# Substitutions across a minibinder interface with an OmpA family protein

The target is an OmpA family protein from *Ralstonia*, and the chain shown may be one domain of it.

Target sequence: MVDLSFAPGSAQLTTAERVKLVRLLEMIKEKWCPLEGVGVSSHVDATEAADAPARAALAKKRADEVVSELKAFGVPSHILYAESDKHVARPLPWTGIVEVEAVGGSYQMPCPSPQNEHGFHVPVGH

Starting binder, 64 residues: MRVTIVIDPIVYQGVPWFVFRLFDEDTGTPVSPVMAVLATQSPEEEARRRFLRMYRRYKRWRNR

All comparisons of binding below are computational estimates derived from predicted structures of the complex; none has been measured.

## Strand 3 and the helix

The first step combines Tyr12Lys on the binder's first strand, Met35Phe on its third strand, and Arg50Ile and Arg57His on its helix. Compared to the current lead, here the starting design, this yields a binder predicted to grip the target far less firmly. In the lead, Tyr12 lies against the target's Glu26, Met27, Glu30 and Lys31, and Met35 touches Val103. Arg50 forms salt bridges with the target's Asp3 and Glu99, and Arg57 with Glu99 and Glu101. The variant's complex is not modelled with confidence, so its new contacts cannot be read. Removing two arginines from an acidic surface probably hurts, but the four changes cannot be separated. The starting design stays the lead.

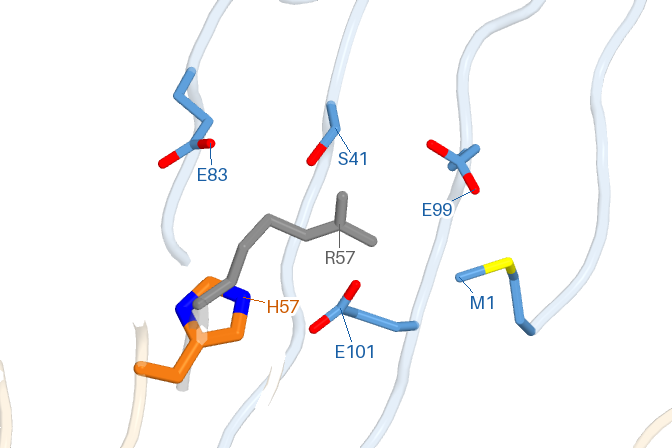
Close-up of Arg57His, with the old side chain in gray, the new one in orange and the target's Met1, Ser41, Glu83, Glu99 and Glu101 in blue; the variant is laid onto the earlier design's pose. In every panel, a dashed line is a polar contact in that particular model; some don't hold up in repeat predictions, and the text doesn't count them.

The next step joins Pro33Leu, in the loop before strand 3, to Leu38His on that strand and Met54Ile on the helix. This variant has been scored against the current lead, and its predicted binding is judged much worse. Pro33 rests on the target's Val103, Leu38 covers Val2 and pairs with Met1 through the backbone, and Met54 touches Met1 and Glu101. Again the model gives no reliable placement for the altered binder. A polar histidine is a doubtful replacement for leucine against Val2, though the blame may lie with any of the three. The lead is unchanged.

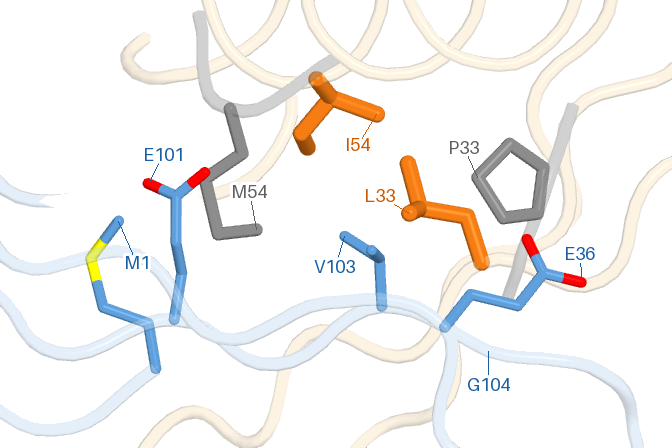
Close-up of Pro33Leu and Met54Ile, laid onto the earlier design's pose, with the target's Met1, Glu36, Glu101, Val103 and Gly104.

Met35Ile is now tried alone, in the middle of strand 3. For this variant, predicted binding to the target probably deteriorates. The contact with the target's Val103 survives the exchange, and the binder's Tyr12 even gains a hydrogen bond to the backbone of Glu26. The contacts therefore do not explain the loss. The starting design remains the lead.

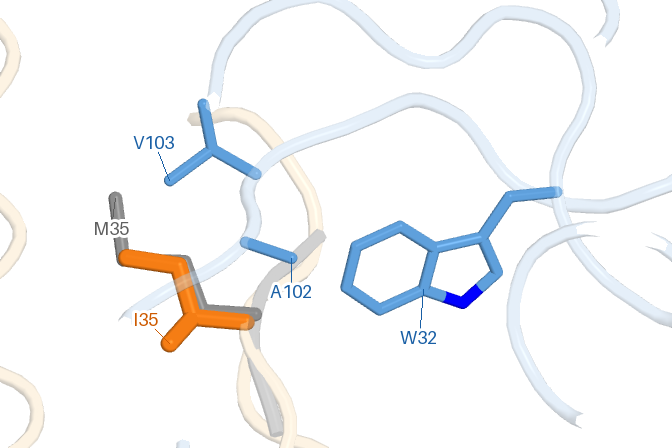
Close-up of Met35Ile, with the target's Trp32, Ala102 and Val103.

The same Met35Ile returns in company with Arg21Gln on strand 2, Val37Ile on strand 3 and Trp61Phe near the end of the helix. Probably, the set leaves the binder binding the target more tightly, according to the prediction. Arg21 only grazes the target's Gly105, and Gln21 loses even that. Ile35 keeps Val103. Ile37 settles against Met1, which Val37 hardly reaches, and Phe61 touches Ile79 as well as Tyr81, the one residue Trp61 contacts. The binder's Tyr58 also comes to lie against Glu36. The added hydrophobic contact may be the reason, but the gain belongs to the set, and Met35Ile alone does not deliver it. All four substitutions are carried forward in a new lead.

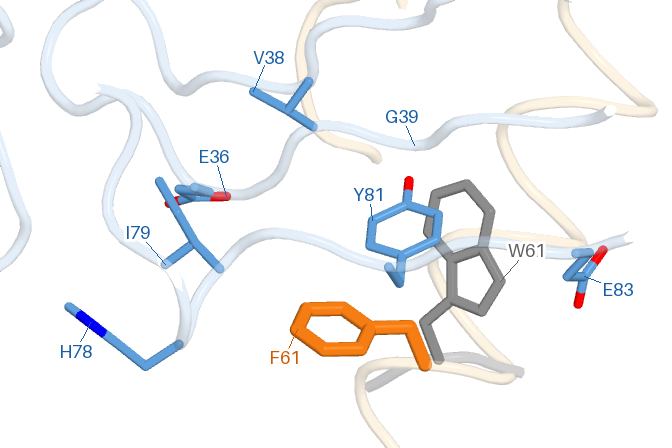
Close-up of Trp61Phe, with the target's Glu36, Val38, Gly39, His78, Ile79, Tyr81 and Glu83.

## The helix face and the loop at position 41

Here Tyr58Phe, in the second half of the helix, is examined alone. Binding to the target is predicted to be greatly diminished by it. Tyr58 makes a hydrogen bond to the target's Glu36 and also lies against Glu36, Tyr81 and Val103. Phe58 holds none of these contacts steadily, while the binder's Val34 gains one with Ser106. Phenylalanine has no hydroxyl with which to keep the hydrogen bond, and in this background that may cost the ring its place. Tyr58 stays in the lead.

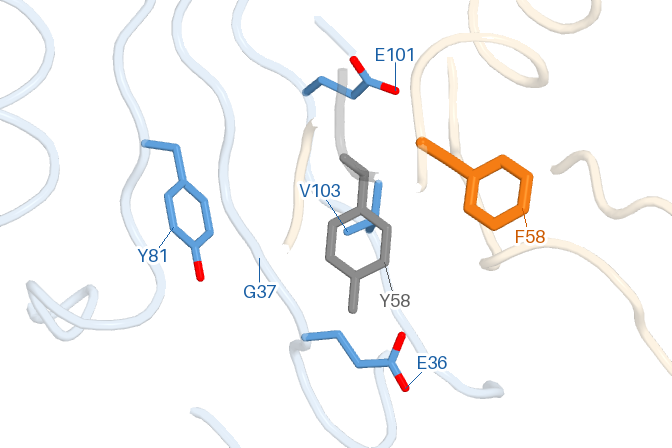
Close-up of Tyr58Phe, with the target's Glu36, Gly37, Tyr81, Glu101 and Val103.

Met54Ala shortens a side chain one helical turn before position 58. It yields a binder that, compared to the current lead, is predicted to grip the target more firmly. Met54 touches the target's Met1 and Glu101, whereas Ala54 keeps only Glu101. The neighbouring Arg53 also gives up a salt bridge with Glu99. Counted by contacts, the variant should be poorer, so the listed contacts leave its improvement unexplained. Met54Ala joins the lead.

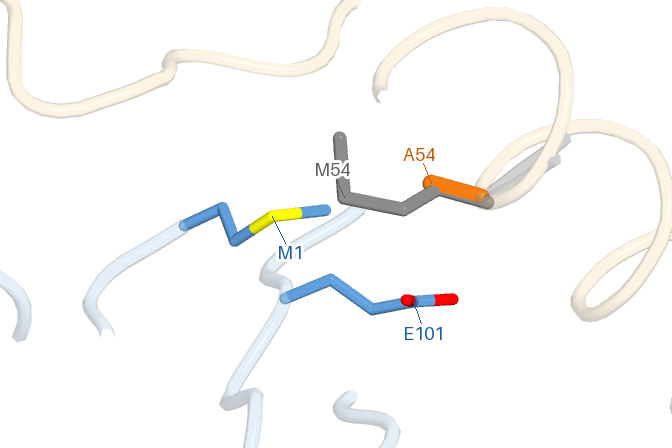
Close-up of Met54Ala, with the target's Met1 and Glu101.

Gln41Glu lies in the loop between strand 3 and the helix. The variant has been scored against the current lead, and its predicted binding is judged worse. The side chain of Gln41 forms hydrogen bonds to the backbone of the target's Met1 and Asp3, and it also lies against Val2 and Asp3. Glu41 gains a salt bridge with Lys20 but brings a negative charge close to Asp3. Repulsion between the two acids probably outweighs the new attraction. Gln41 is retained.

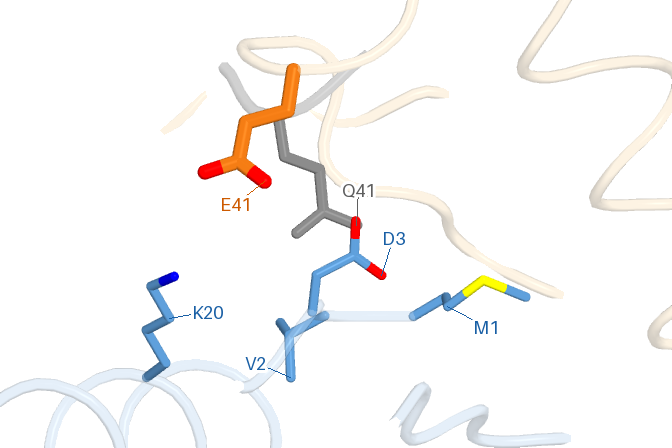
Close-up of Gln41Glu, with the target's Met1, Val2, Asp3 and Lys20.

The next step brings back Tyr58Phe, now with Thr29Arg in a loop and Ala36Pro on strand 3. For this triple variant, predicted binding to the target probably improves. Arg29, like Thr29, makes no steady contact. Pro36 keeps the backbone hydrogen bond with the target's Met1 and the contact with Trp32, and adds Met27. Phe58 now stays on Glu36, Gly37, Tyr81 and Val103, even without the hydrogen bond. Elsewhere in the binder, Asp8 bonds to Tyr107, the backbone of Val34 bonds to Trp32, and Arg50 packs on Glu99. The broader hydrophobic contact at position 36 may contribute, though the step does not isolate it. Phe58 evidently depends on its background, which also differs from the earlier test by Met54Ala. All three substitutions enter the lead.

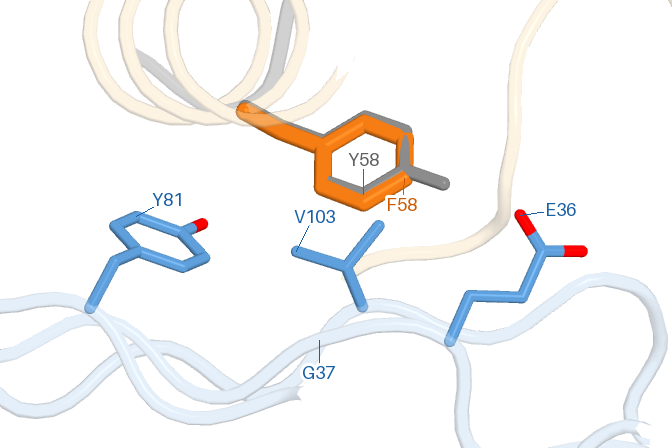
Close-up of Tyr58Phe, with the target's Glu36, Gly37, Tyr81 and Val103.

## Strands 1 and 2

Trp17Leu and Gln21Ile on strand 2 are combined with Glu46Asp and Phe58Val on the helix. Probably, these leave the binder binding the target far less tightly, in the model's estimate. Trp17 covers the target's Val2, Arg23, Leu24 and Met27, and Phe58 spans Glu36, Gly37, Tyr81 and Val103. Gln21 and Glu46 make only marginal contact, with Gly105 and Trp94. The variant has no dependable modelled position on the target. Losing two broad aromatic side chains is a likely cause, but the step does not separate them. The lead stands.

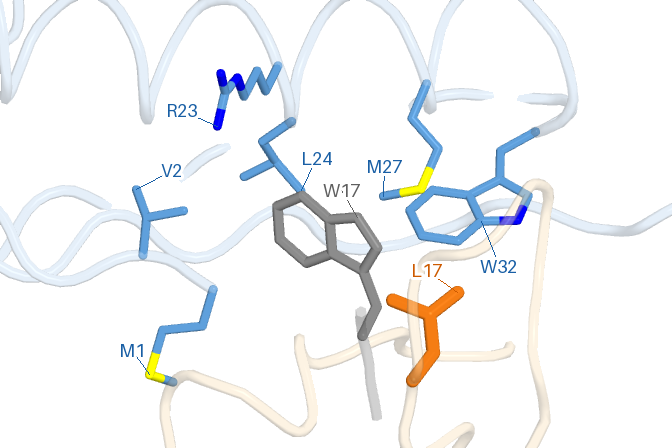
Close-up of Trp17Leu, with the target's Met1, Val2, Arg23, Leu24, Met27 and Trp32.

Here Phe20Leu, also on strand 2, is examined. Binding to the target is predicted to be strongly diminished by it. Phe20 has no steady contact with the target, yet after the exchange the complex can no longer be modelled with confidence. The effect is probably indirect: leucine is smaller than phenylalanine and may support the binder's own fold less well. Phe20 is kept.

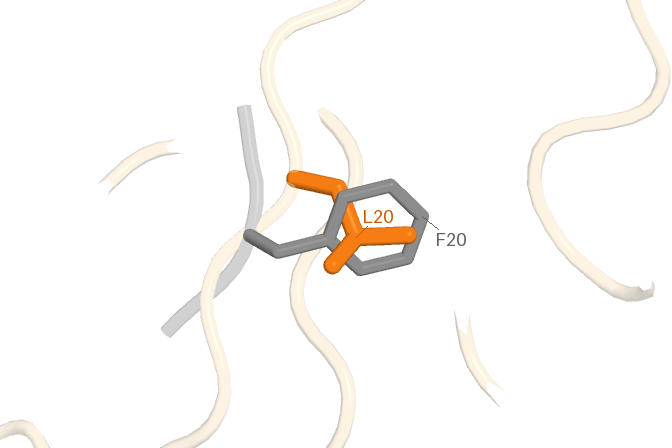
Close-up of Phe20Leu, laid onto the earlier design's pose; no target residue is close enough to be drawn.

Phe23Tyr falls at the end of the same strand. It yields a binder that, compared to the current lead, is predicted to grip the target about as firmly. Neither ring has steady contact with the target, which fits the small effect of an added hydroxyl. The lead keeps Phe23.

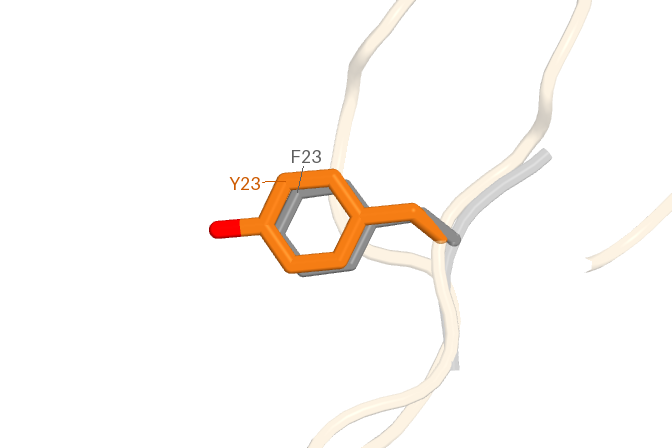
Close-up of Phe23Tyr; no target residue is close enough to be drawn.

Ile7Leu exchanges two hydrophobic side chains of similar size on strand 1. The variant has been scored against the current lead, and its predicted binding is judged roughly equivalent. Position 7 does not touch the target before or after. The binder's Arg50 loses its packing on Glu99, apparently at little cost. Ile7 stays.

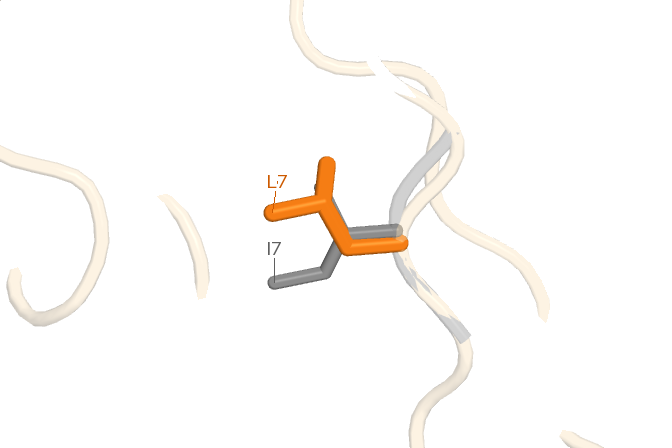
Close-up of Ile7Leu; no target residue is close enough to be drawn.

## The charged helix face and position 36

Gln41Ser in the loop is joined by Ala54Lys and Arg60His on the helix. For this variant, predicted binding to the target probably deteriorates, and by a wide margin. Gln41 bonds to the backbone of the target's Met1 and Asp3, Ala54 touches Glu101, and Arg60 forms a salt bridge with Glu83. No trustworthy placement of the variant emerges. Serine is shorter than glutamine and may not reach the same partners, but the three effects remain entangled. The lead is unchanged.

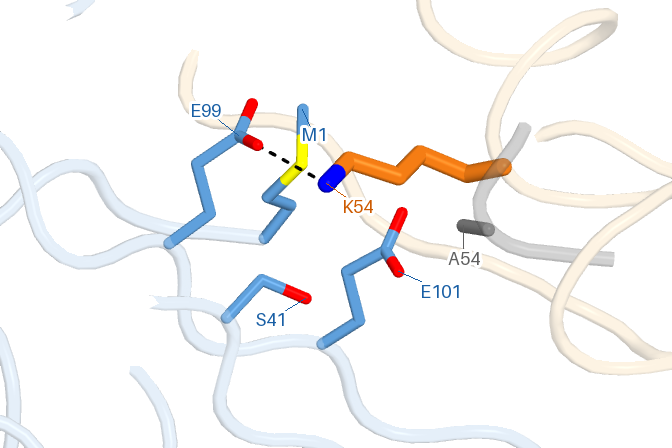
Close-up of Ala54Lys, with the target's Met1, Ser41, Glu99 and Glu101.

The next combination is Tyr12Arg on strand 1 with Phe58Glu and Arg60Leu on the helix. Probably, it leaves the binder binding the target much less tightly, as far as the prediction can tell. In the lead, Tyr12 lies across Glu26, Met27, Glu30 and Lys31 and also bonds to Glu30. Phe58 sits beside Glu36, and Arg60 pairs with Glu83. The variant's pose is too uncertain to interpret. An acid near Glu36 and a lost positive charge near Glu83 are both plausible causes. None of the three changes is adopted.

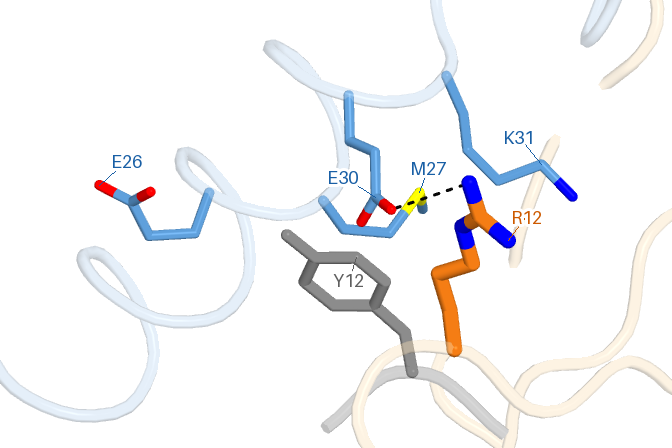
Close-up of Tyr12Arg, with the target's Glu26, Met27, Glu30 and Lys31.

Here Pro36Val, Gln41Glu, Phe58Trp and Phe61Trp are examined together. Binding to the target is predicted to be greatly diminished by them. Val36 keeps every contact of Pro36, and Trp61 keeps Ile79 and Tyr81. Trp58 retains Tyr81 and Val103 but loses Glu36 and Gly37. Glu41 again gains Lys20 while sitting near Asp3, and its bond to the Met1 backbone is gone. The binder's Asp8, Val19 and Val34 also lose contacts with Tyr107 or Trp32. Repulsion at position 41 probably contributes, as it may when that substitution is made alone, but the rest cannot be apportioned. The lead remains.

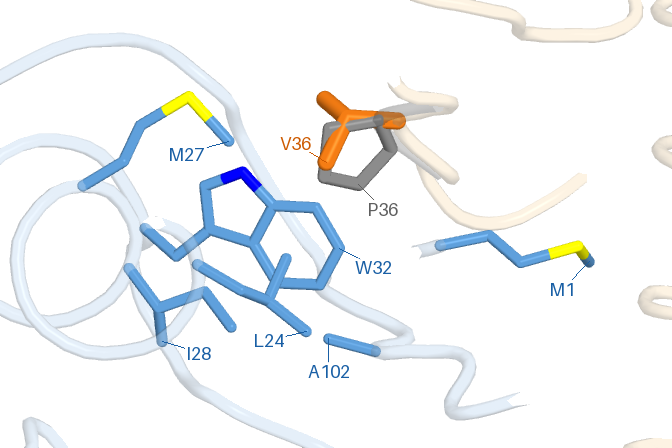
Close-up of Pro36Val, with the target's Met1, Leu24, Met27, Ile28, Trp32 and Ala102.

Pro36Ser tests position 36 alone. It yields a binder that, compared to the current lead, is predicted to grip the target less firmly. Ser36 keeps the backbone hydrogen bond with the target's Met1 but loses Met27 and Trp32. The binder's Asp8, Val19 and Val34 lose the same contacts as in the previous step. A small polar side chain probably offers too little hydrophobic surface here. Pro36 is retained.

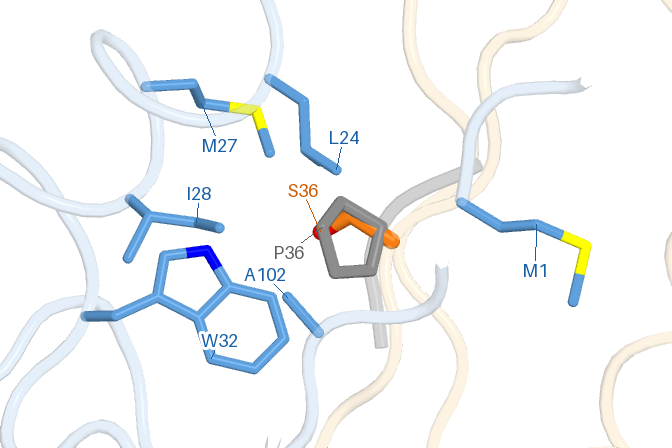
Close-up of Pro36Ser, with the target's Met1, Leu24, Met27, Ile28, Trp32 and Ala102.

## Outer positions and strand edges

Val3Thr and Thr4Arg on strand 1 are combined with Glu25Ala in a loop. The variant has been scored against the current lead, and its predicted binding is judged about equivalent. None of these positions has steady contact with the target in either version, which probably accounts for the small effect. The lead is kept as it is.

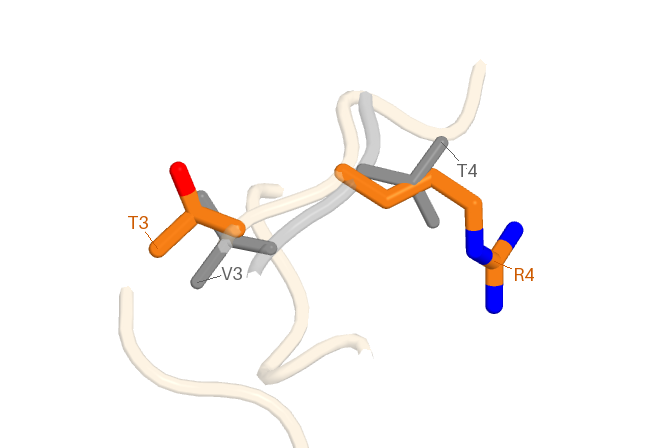
Close-up of Val3Thr and Thr4Arg; no target residue is close enough to be drawn.

Val15Thr on strand 2 and Ile37Lys on strand 3 are joined by Glu46Thr and Arg53Gln on the helix. For this variant, predicted binding to the target probably deteriorates. Thr15 exchanges packing on the target's Arg23 for a hydrogen bond, and Lys37 still lies against Met1. Position 46 loses a marginal contact with Trp94, and position 53 loses its packing there. Tyr12 gains a bond to the backbone of Glu26, while Gln41 loses one to that of Met1. The vacated Trp94 may matter, but no single change can be held responsible. The lead stands.

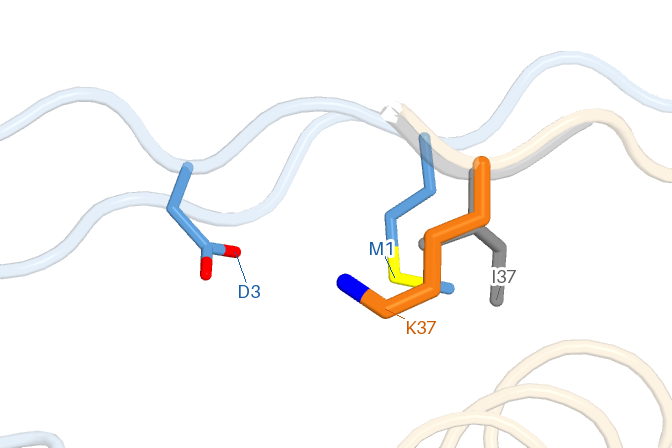
Close-up of Ile37Lys, with the target's Met1 and Asp3.

Asp8Lys reverses a charge on strand 1. Probably, it leaves the binder binding the target about as tightly, by the same computed comparison. Asp8 makes a hydrogen bond to the target's Tyr107, and Lys8 makes no steady contact. The binder's Val19 and Val34 also let go of Tyr107. These contacts seem to add little to the predicted binding. Asp8 remains.

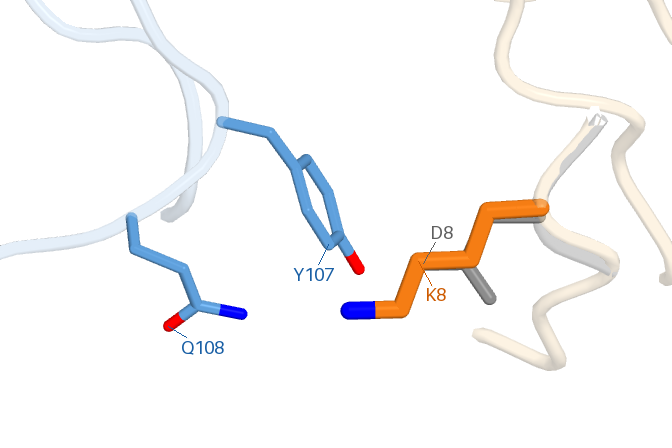
Close-up of Asp8Lys, with the target's Tyr107 and Gln108.

## The assembled interface

The best design overall is the lead established by Thr29Arg, Ala36Pro and Tyr58Phe. It also carries Arg21Gln, Met35Ile, Val37Ile, Met54Ala and Trp61Phe, and is predicted to bind far better than the starting design.

Best design: MRVTIVIDPIVYQGVPWFVFQLFDEDTGRPVSPVIPILATQSPEEEARRRFLRAYRRFKRFRNR

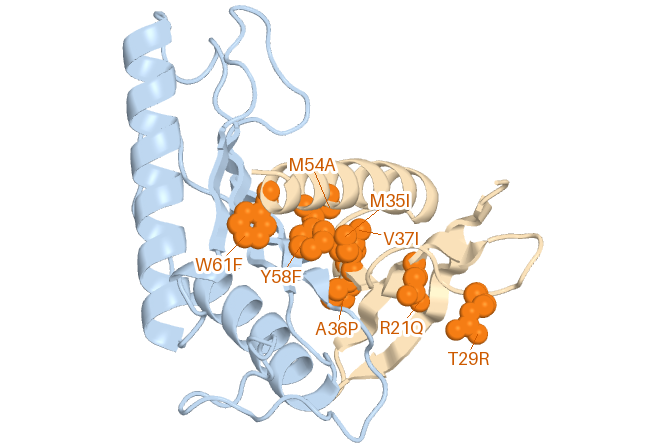
The whole final complex, with the target in pale blue, the binder in pale orange and the side chains that differ from the start as orange spheres.

## What this target wants from a binder

The predictions favor a positively charged helix facing the target's acids. Arg50, Arg57 and Arg60 meet Asp3, Glu83, Glu99 and Glu101, and every set that removes one of them fares far worse, although none is tested alone. Beside them, position 54 favors a small alanine over methionine.

Broad hydrophobic or aromatic side chains suit the rest of the surface. Trp17 covers Val2, Arg23, Leu24 and Met27, Tyr12 covers the stretch from Glu26 to Lys31, and Phe61 reaches Ile79 and Tyr81. At position 58 an aromatic ring appears useful, but whether phenylalanine serves depends on the background. Position 36 favors proline over serine, with its contacts to Met27 and Trp32. Isoleucine at 35 and 37 is supported only as part of a successful set.

Position 41 favors a neutral glutamine that can bond to the backbone of Met1 and Asp3; an added acid beside Asp3 is best avoided. Away from the target, Phe20 should be left alone, while Ile7 and Phe23 tolerate close relatives. The predictions also suggest freedom at Asp8, despite its contact with Tyr107.